Interviewer: The target is a serine protease from Flavobacteriaceae, possibly just one domain of it: MKMRLLNVVPVLFVLFLSSCTTDTLEELPIVEADNIVLLESEILEIVNDHRTSLDMNKLLYSTVAYKYANIHTDYMISKGSLSHDNFSSRASSIASEEDVELVAENVAKNYDTAEGAFEGWYNSVNHRKTMEGDFTHTAVSVKKDQNGNFYFTQLFYRK

The starting nanobody, numbered sequentially along its chain, is: QVQLVESGGGLVRTGGSLRLSCAASGSISSNSFMKWYRQAPGLQREWIATIYSPKLKLYASSVEGRFTGSRENEETVYLYLNNLEPEDTAVYYCEVRNLAEEVSYWGQGTQVTVSS

This is the structural model for those sequences.
Amino acid sequence: MKMRLLNVVPVLFVLFLSSCTTDTLEELPIVEADNIVLLESEILEIVNDHRTSLDMNKLLYSTVAYKYANIHTDYMISKGSLSHDNFSSRASSIASEEDVELVAENVAKNYDTAEGAFEGWYNSVNHRKTMEGDFTHTAVSVKKDQNGNFYFTQLFYRK
Amino acid sequence: QVQLVESGGGLVRTGGSLRLSCAASGSISSNSFMKWYRQAPGLQREWIATIYSPKLKLYASSVEGRFTGSRENEETVYLYLNNLEPEDTAVYYCEVRNLAEEVSYWGQGTQVTVSS
């Protein structure tokens, strides 16, 4: 019996204020996978067209968000599963570099197209709310594992 | 290199319909986004639609519900303009955005004029 099912994980997010749980696990080195830049660019454009269709601001690309999105995509590949592990740490790191008010994250895997990944997030209420959130900046990381499966991380923040 | 030619514009009364077409001189990659824009006199060019796939098409709020885009084949895209209003008067442009090559191809535009 094959189980391949949930290709997206609901994101939630928000402010962390007080006691962010910092997860500083000591792990084996995570291998950096190559980026699928075409899918990253396509998803960014679709999300911004979606926001424009709702009369919302387009999100600006952020090299800081891209850095942390890539770190998390490599982490998920190393685990073979979707996760928001270490989100508090990623959000804190982004905030220290960009002085931001809000950070959020969408993850997915096993889509072959940018349209598929977007539809997966759109059809989930929480992921859709994240794409439609009050943010200013974003970045998308798309990487392929050794078996050819794609993993997706989109980070959003409000500066 | 792809050349694009828009056609199907013209003069139409309020409430009328038109079908615009955008024809490419060669095959358009399946990775290309087909986008429509318009520019009314004295205004900036406005995005109005993107056709990503048969199942995913996005529209500006000003035209949603009245305009429908479709891709006929790898060389031709249509934009159906329904229930036209004088505010829809503009030159309409198509863009093929090829992200893999980091290029955009534009047509020369087709005039749509909506009379009251």

Designer: Every structure and binding outcome here comes from computation, not experiment.

Interviewer: The first trial is L58F, in the binder's CDR2. What happens?

Designer: It outperforms the start in silico by a wide margin. With Leu58 there is no reliable docking arrangement, whereas Phe58 settles against the target's Ile46, Asp49, His50 and Phe118. The ring probably helps by covering this partly hydrophobic patch. This design becomes the baseline.

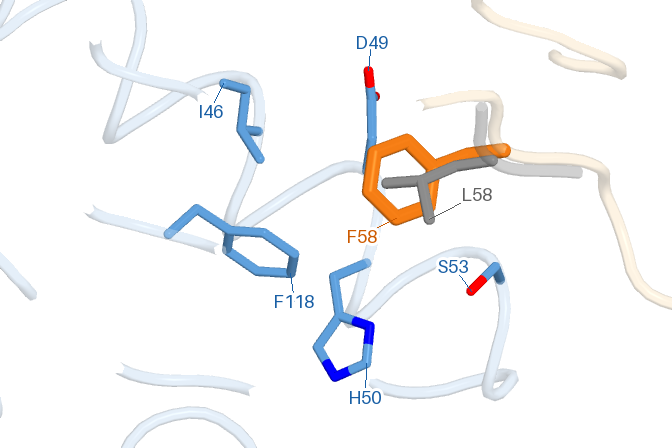
L58F near target Ile46, Asp49, His50 and Phe118, with the old side chain gray, the new one orange and target residues blue. These views use one predicted model apiece and draw its polar contacts as dashes; the text counts only contacts that most of the models share.

Interviewer: What about K35N, in CDR1?

Designer: It is predicted to diminish binding sharply. Lys35 forms salt bridges with the target's Glu45 and Asp49, and with the shorter, neutral asparagine no dependable pose emerges. That acidic pair seems to need a positive partner.

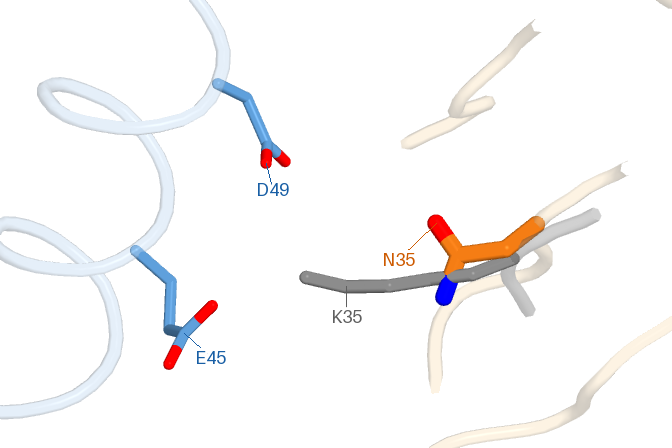
K35N with target Glu45 and Asp49.

Interviewer: And Y52F, in CDR2?

Designer: That underperforms in silico. Tyr52 lies against the target's Ile46 and Asp49, hydrogen-bonding to the latter. Phe52 lacks the hydroxyl and touches Glu42, Ile46 and Glu115 instead. The binder's Phe33 gains contact with target Glu45, but its Lys35 ends up near the target's Lys58. That like-charge approach, or a nonpolar ring among acids, may be the cost.

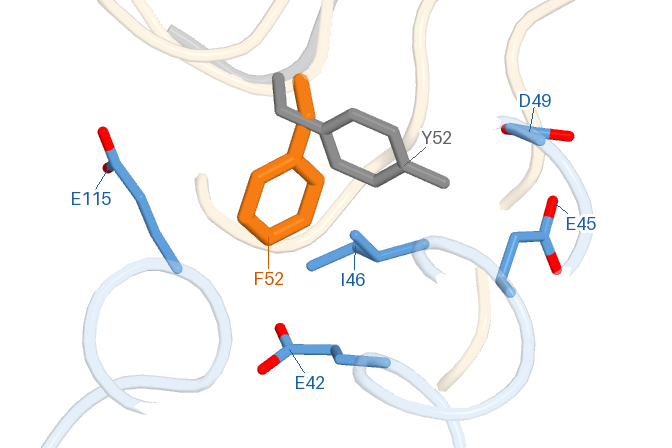
Y52F with target Glu42, Glu45, Ile46, Asp49 and Glu115.

Interviewer: How does Y59R, also in CDR2, fare?

Designer: It underperforms badly in silico. Tyr59 only grazes the target's Ser53, yet with arginine the complex cannot be placed with confidence. So slight a contact doesn't explain the loss.

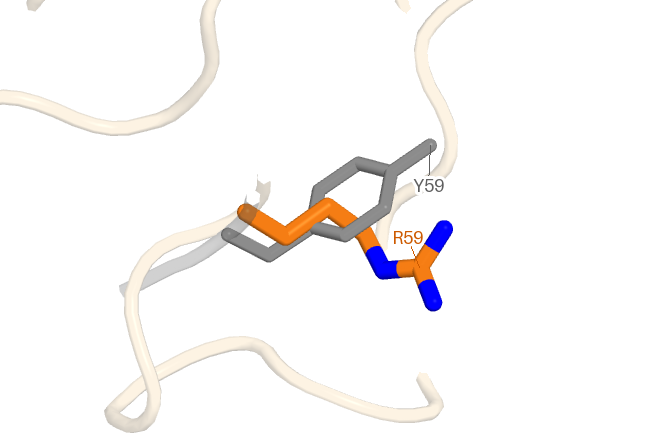
Y59R laid onto the earlier design's pose, with no target residue close enough to draw.

Interviewer: What does F33E do in CDR1?

Designer: The mutation is predicted to diminish binding greatly. Phe33 rests on the target's Glu42, and the glutamate variant finds no convincing pose. It likely trades useful packing for repulsion from an acidic surface.

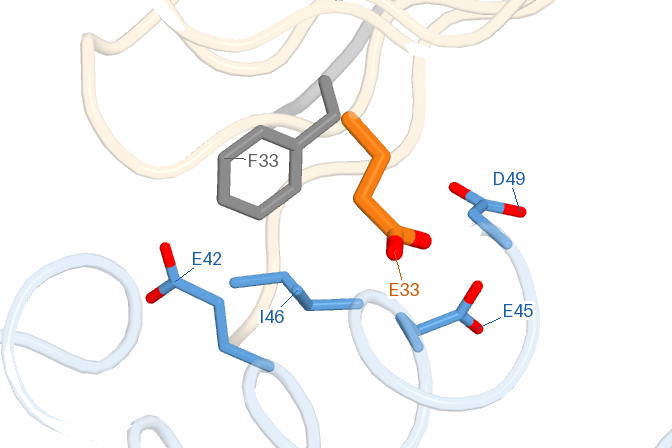
F33E laid onto the earlier design's pose, with target Glu42, Glu45, Ile46 and Asp49.

Interviewer: And R97L, in CDR3?

Designer: In silico, it underperforms heavily. Arg97 both leans on the target's Glu45 and forms a salt bridge with it. Leucine leaves the pose uncertain, suggesting that a greasy side chain cannot replace that charge pairing.

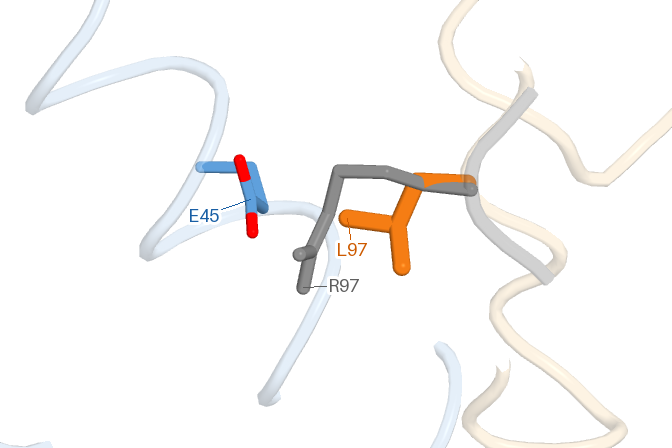
R97L laid onto the earlier design's pose, with target Glu45.

Interviewer: What happens with Y52T?

Designer: It roughly matches the baseline in silico. Thr52 gives up tyrosine's packing and hydrogen bond and merely brushes the target's Ile46. The binder's Phe33 picks up target Glu45 and Ile46, perhaps compensating. So losing the bond to target Asp49 cannot alone explain the Y52F result. Tyr52 stays.

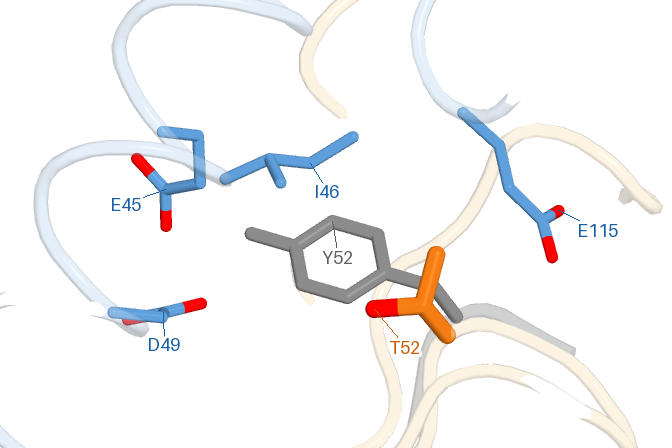
Y52T with target Glu45, Ile46, Asp49 and Glu115.

Interviewer: How about L56S, in CDR2?

Designer: It is predicted to diminish binding substantially. Leu56 sits against the target's Glu115 and Phe118. With serine the nanobody docks differently, and Ser56 hydrogen-bonds to target Asp49 and the backbone of Glu45. Those bonds apparently don't repay the loss of leucine's nonpolar fit.

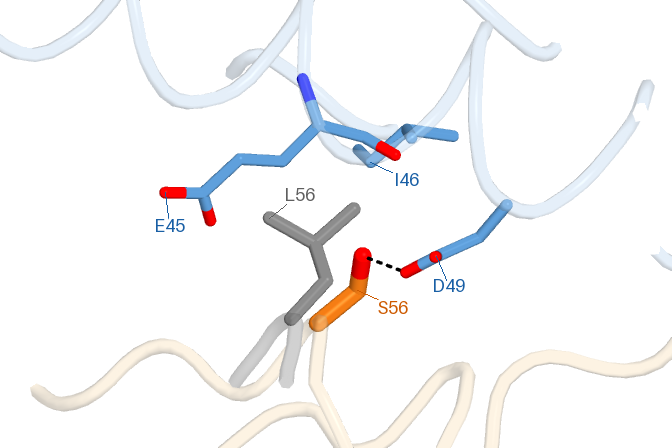
L56S with the old binder laid onto the new pose, showing target Glu45, Ile46 and Asp49.

Interviewer: Back at position 58, what does F58I do?

Designer: It outperforms the baseline in silico. Ile58 keeps the target's Asp49 and His50 but gives up Ile46 and Phe118, while the binder's framework residue Trp47 gains contact with target Asp49. The compact, branched side chain may let its neighbours seat better, though the contacts don't say why it beats the original leucine. Ile58 is carried forward.

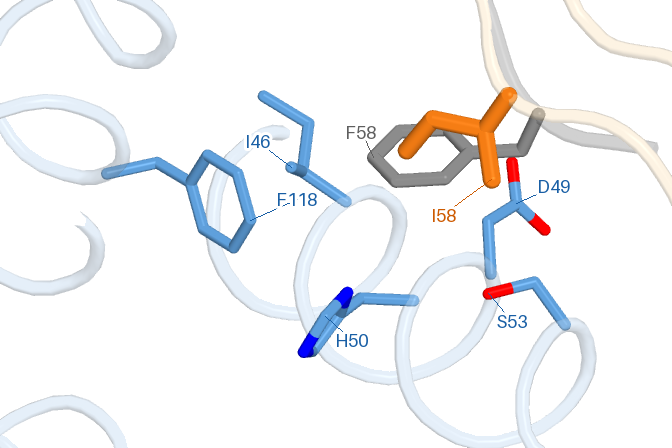
F58I with target Ile46, Asp49, His50, Ser53 and Phe118.

Interviewer: And L56Y on that baseline?

Designer: It underperforms by a long way in silico. Leu56 now touches the target's Ile46, Glu115 and Phe118, and Tyr56 keeps only the latter two. The binder's Tyr52 also loses a hydrogen bond to the backbone of target Glu45, and its Leu99 loses contact with that residue. The larger ring may disturb the surrounding fit.

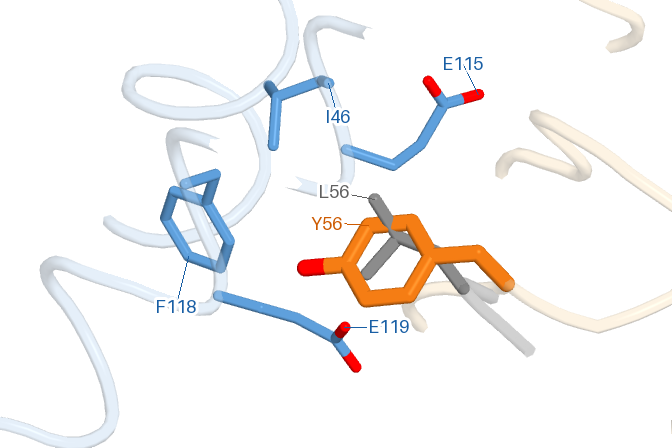
L56Y with target Ile46, Glu115, Phe118 and Glu119.

Interviewer: What comes of Y52K?

Designer: It is predicted to boost binding. Tyr52 lies against the target's Ile46, Asp49 and Glu115, hydrogen-bonding to Asp49 and the Glu45 backbone. Lys52 exchanges these for salt bridges with Glu42 and Glu115, and a long, positive side chain plausibly suits the space between two acids. The binder's Phe33 gains packing on target Glu45 and Ile46, and its Lys35 on Glu45, although its Leu99 loses Glu45. Lys52 joins Ile58 in the baseline.

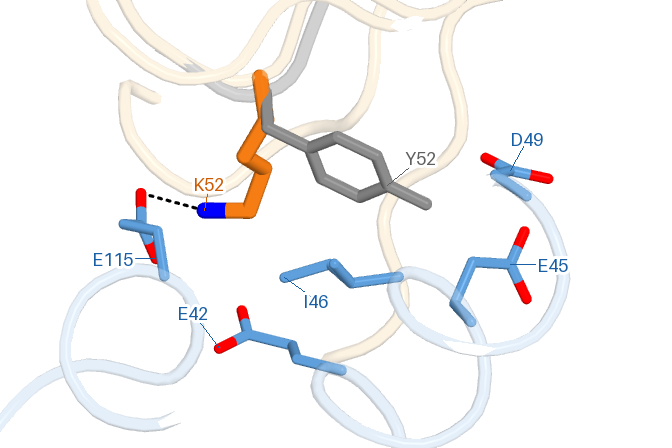
Y52K with target Glu42, Glu45, Ile46, Asp49 and Glu115.

Interviewer: Next door, what about S53L?

Designer: A large drop in binding is predicted. Serine and leucine alike only skim the target's Glu115, but the binder's Lys52 loses its salt bridge to target Glu42. The extra bulk may nudge the loop out of position.

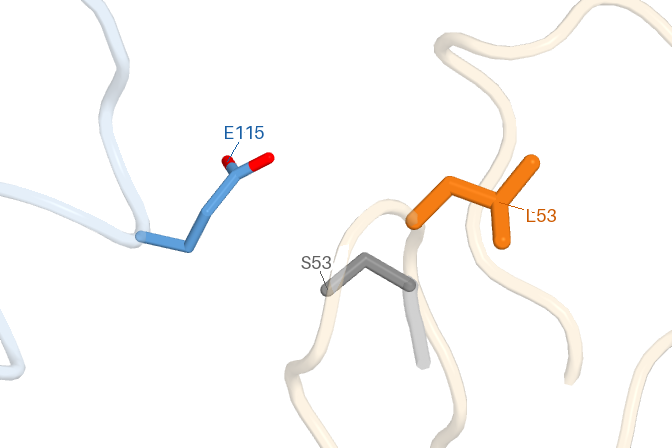
S53L with target Glu115.

Interviewer: How does L56Y fare with Lys52 present?

Designer: It again underperforms severely in silico. This time Tyr56 retains all of leucine's target partners, Ile46, Glu115 and Phe118, so losing Ile46 cannot be the general explanation. The binder's Ile58 gains target Ser53 and its Leu99 gains Glu45, while its Trp47 loses Asp49. Tyrosine seems to shift the interface in both settings, though the contacts don't account for the size of the loss.

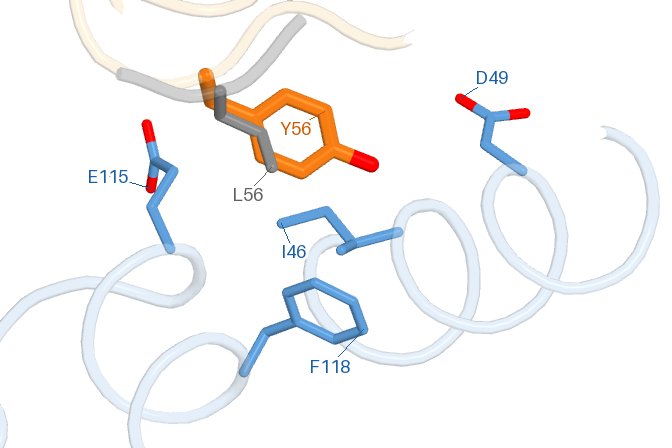
L56Y with target Ile46, Asp49, Glu115 and Phe118.

Interviewer: And A100V, in CDR3?

Designer: This one is predicted to diminish binding. Alanine and valine both rest on the target's Leu38, so the contacts offer no clear reason. There may be little room for branching.

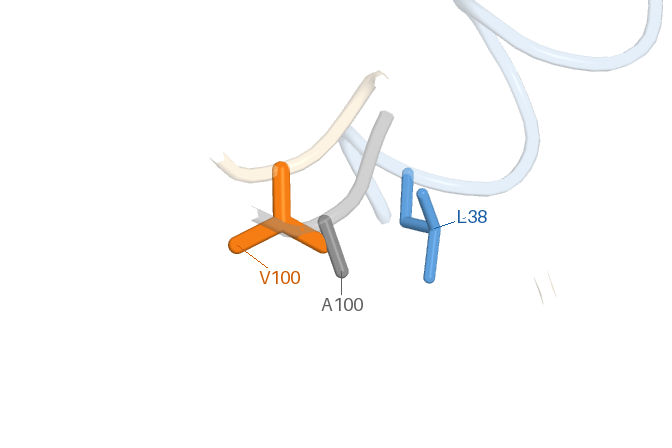
A100V with target Leu38.

Interviewer: What does K52T do?

Designer: It underperforms the baseline markedly in silico. The salt bridges to the target's Glu42 and Glu115 give way to contact with Ile46 and Glu115 and a hydrogen bond to Glu115. The binder's Asn31 gains target Leu38, while its Ile58 loses His50. Threonine could stand in for tyrosine earlier, but it apparently cannot replace lysine's charge and reach.

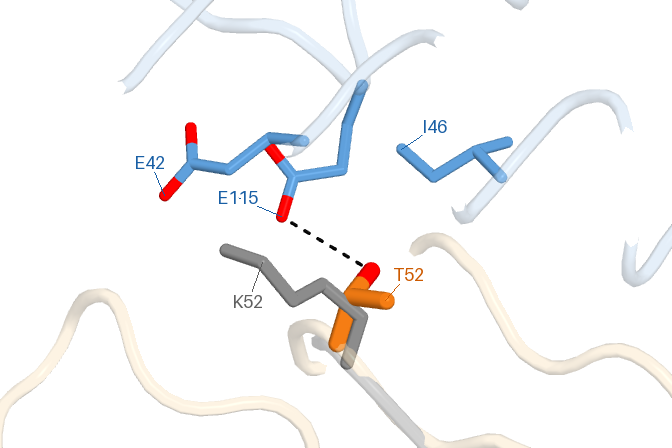
K52T with target Glu42, Ile46 and Glu115.

Interviewer: And K52H?

Designer: It is predicted to diminish binding steeply. His52 packs against the target's Glu45 and Ile46 and hydrogen-bonds to Asp49, but the salt bridges are gone. The binder's Asn31 gains target Leu38, whereas its Phe33 loses Ile46 and its Lys35 and Arg97 lose packing on Glu45. Histidine is shorter and mostly neutral, which probably makes it a poor substitute.

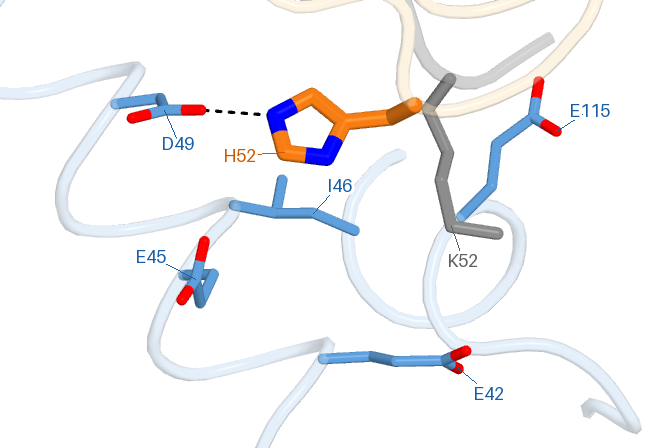
K52H with target Glu42, Glu45, Ile46, Asp49 and Glu115.

Interviewer: What about Y59H?

Designer: In silico it underperforms drastically, yielding no trustworthy pose. As with arginine, tyrosine's faint touch on the target's Ser53 doesn't explain this. Tyr59 might support the nanobody's own structure.

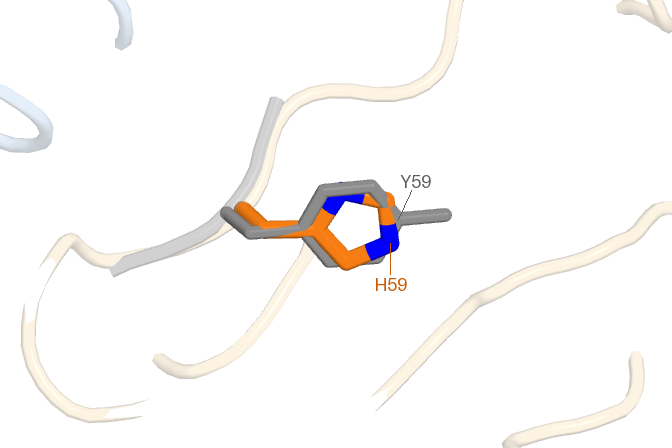
Y59H laid onto the earlier design's pose, with no target residue near enough to draw.

Interviewer: Which design comes out best overall?

Designer: The one carrying Y52K and L58I relative to the start, which it far outperforms in silico, with a confidently predicted interface: QVQLVESGGGLVRTGGSLRLSCAASGSISSNSFMKWYRQAPGLQREWIATIKSPKLKIYASSVEGRFTGSRENEETVYLYLNNLEPEDTAVYYCEVRNLAEEVSYWGQGTQVTVSS

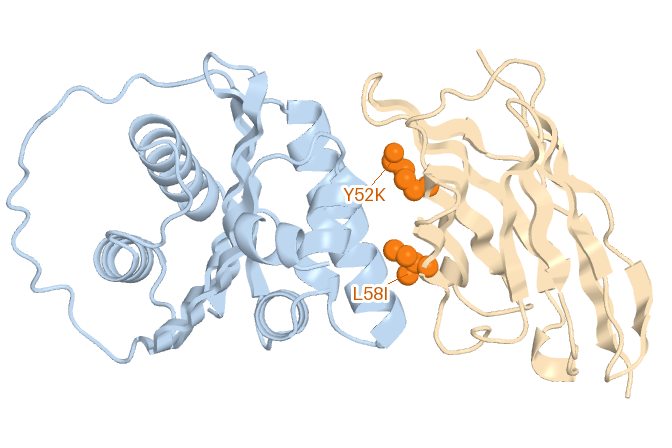
The whole final complex, with the target pale blue, the binder pale orange and side chains that differ from the start as orange spheres.

Interviewer: So what does this target want from a binder?

Designer: The predictions favor positive charges facing its acidic, helical surface. The binder's Lys35 pairs with target Glu45 and Asp49, its Arg97 with Glu45, and its Lys52 with Glu42 and Glu115.

Around those, they favor nonpolar side chains of the right size: Phe33 over target Glu42, Glu45 and Ile46; Leu56 against Ile46, Glu115 and Phe118; Ile58 on Asp49 and His50; and a small Ala100 on Leu38. The binder's Trp47 and Leu99 add packing, and its Thr50 and Ser61 hydrogen-bond to target Asp49 and Asp55 respectively, though no trial tests those positions.

On the binder, the predictions argue against removing the positive charges, placing an acid at 33, adding bulk at 53 or 100, or exchanging Leu56 for serine or tyrosine. They also favor keeping Tyr59, however little of the target it touches.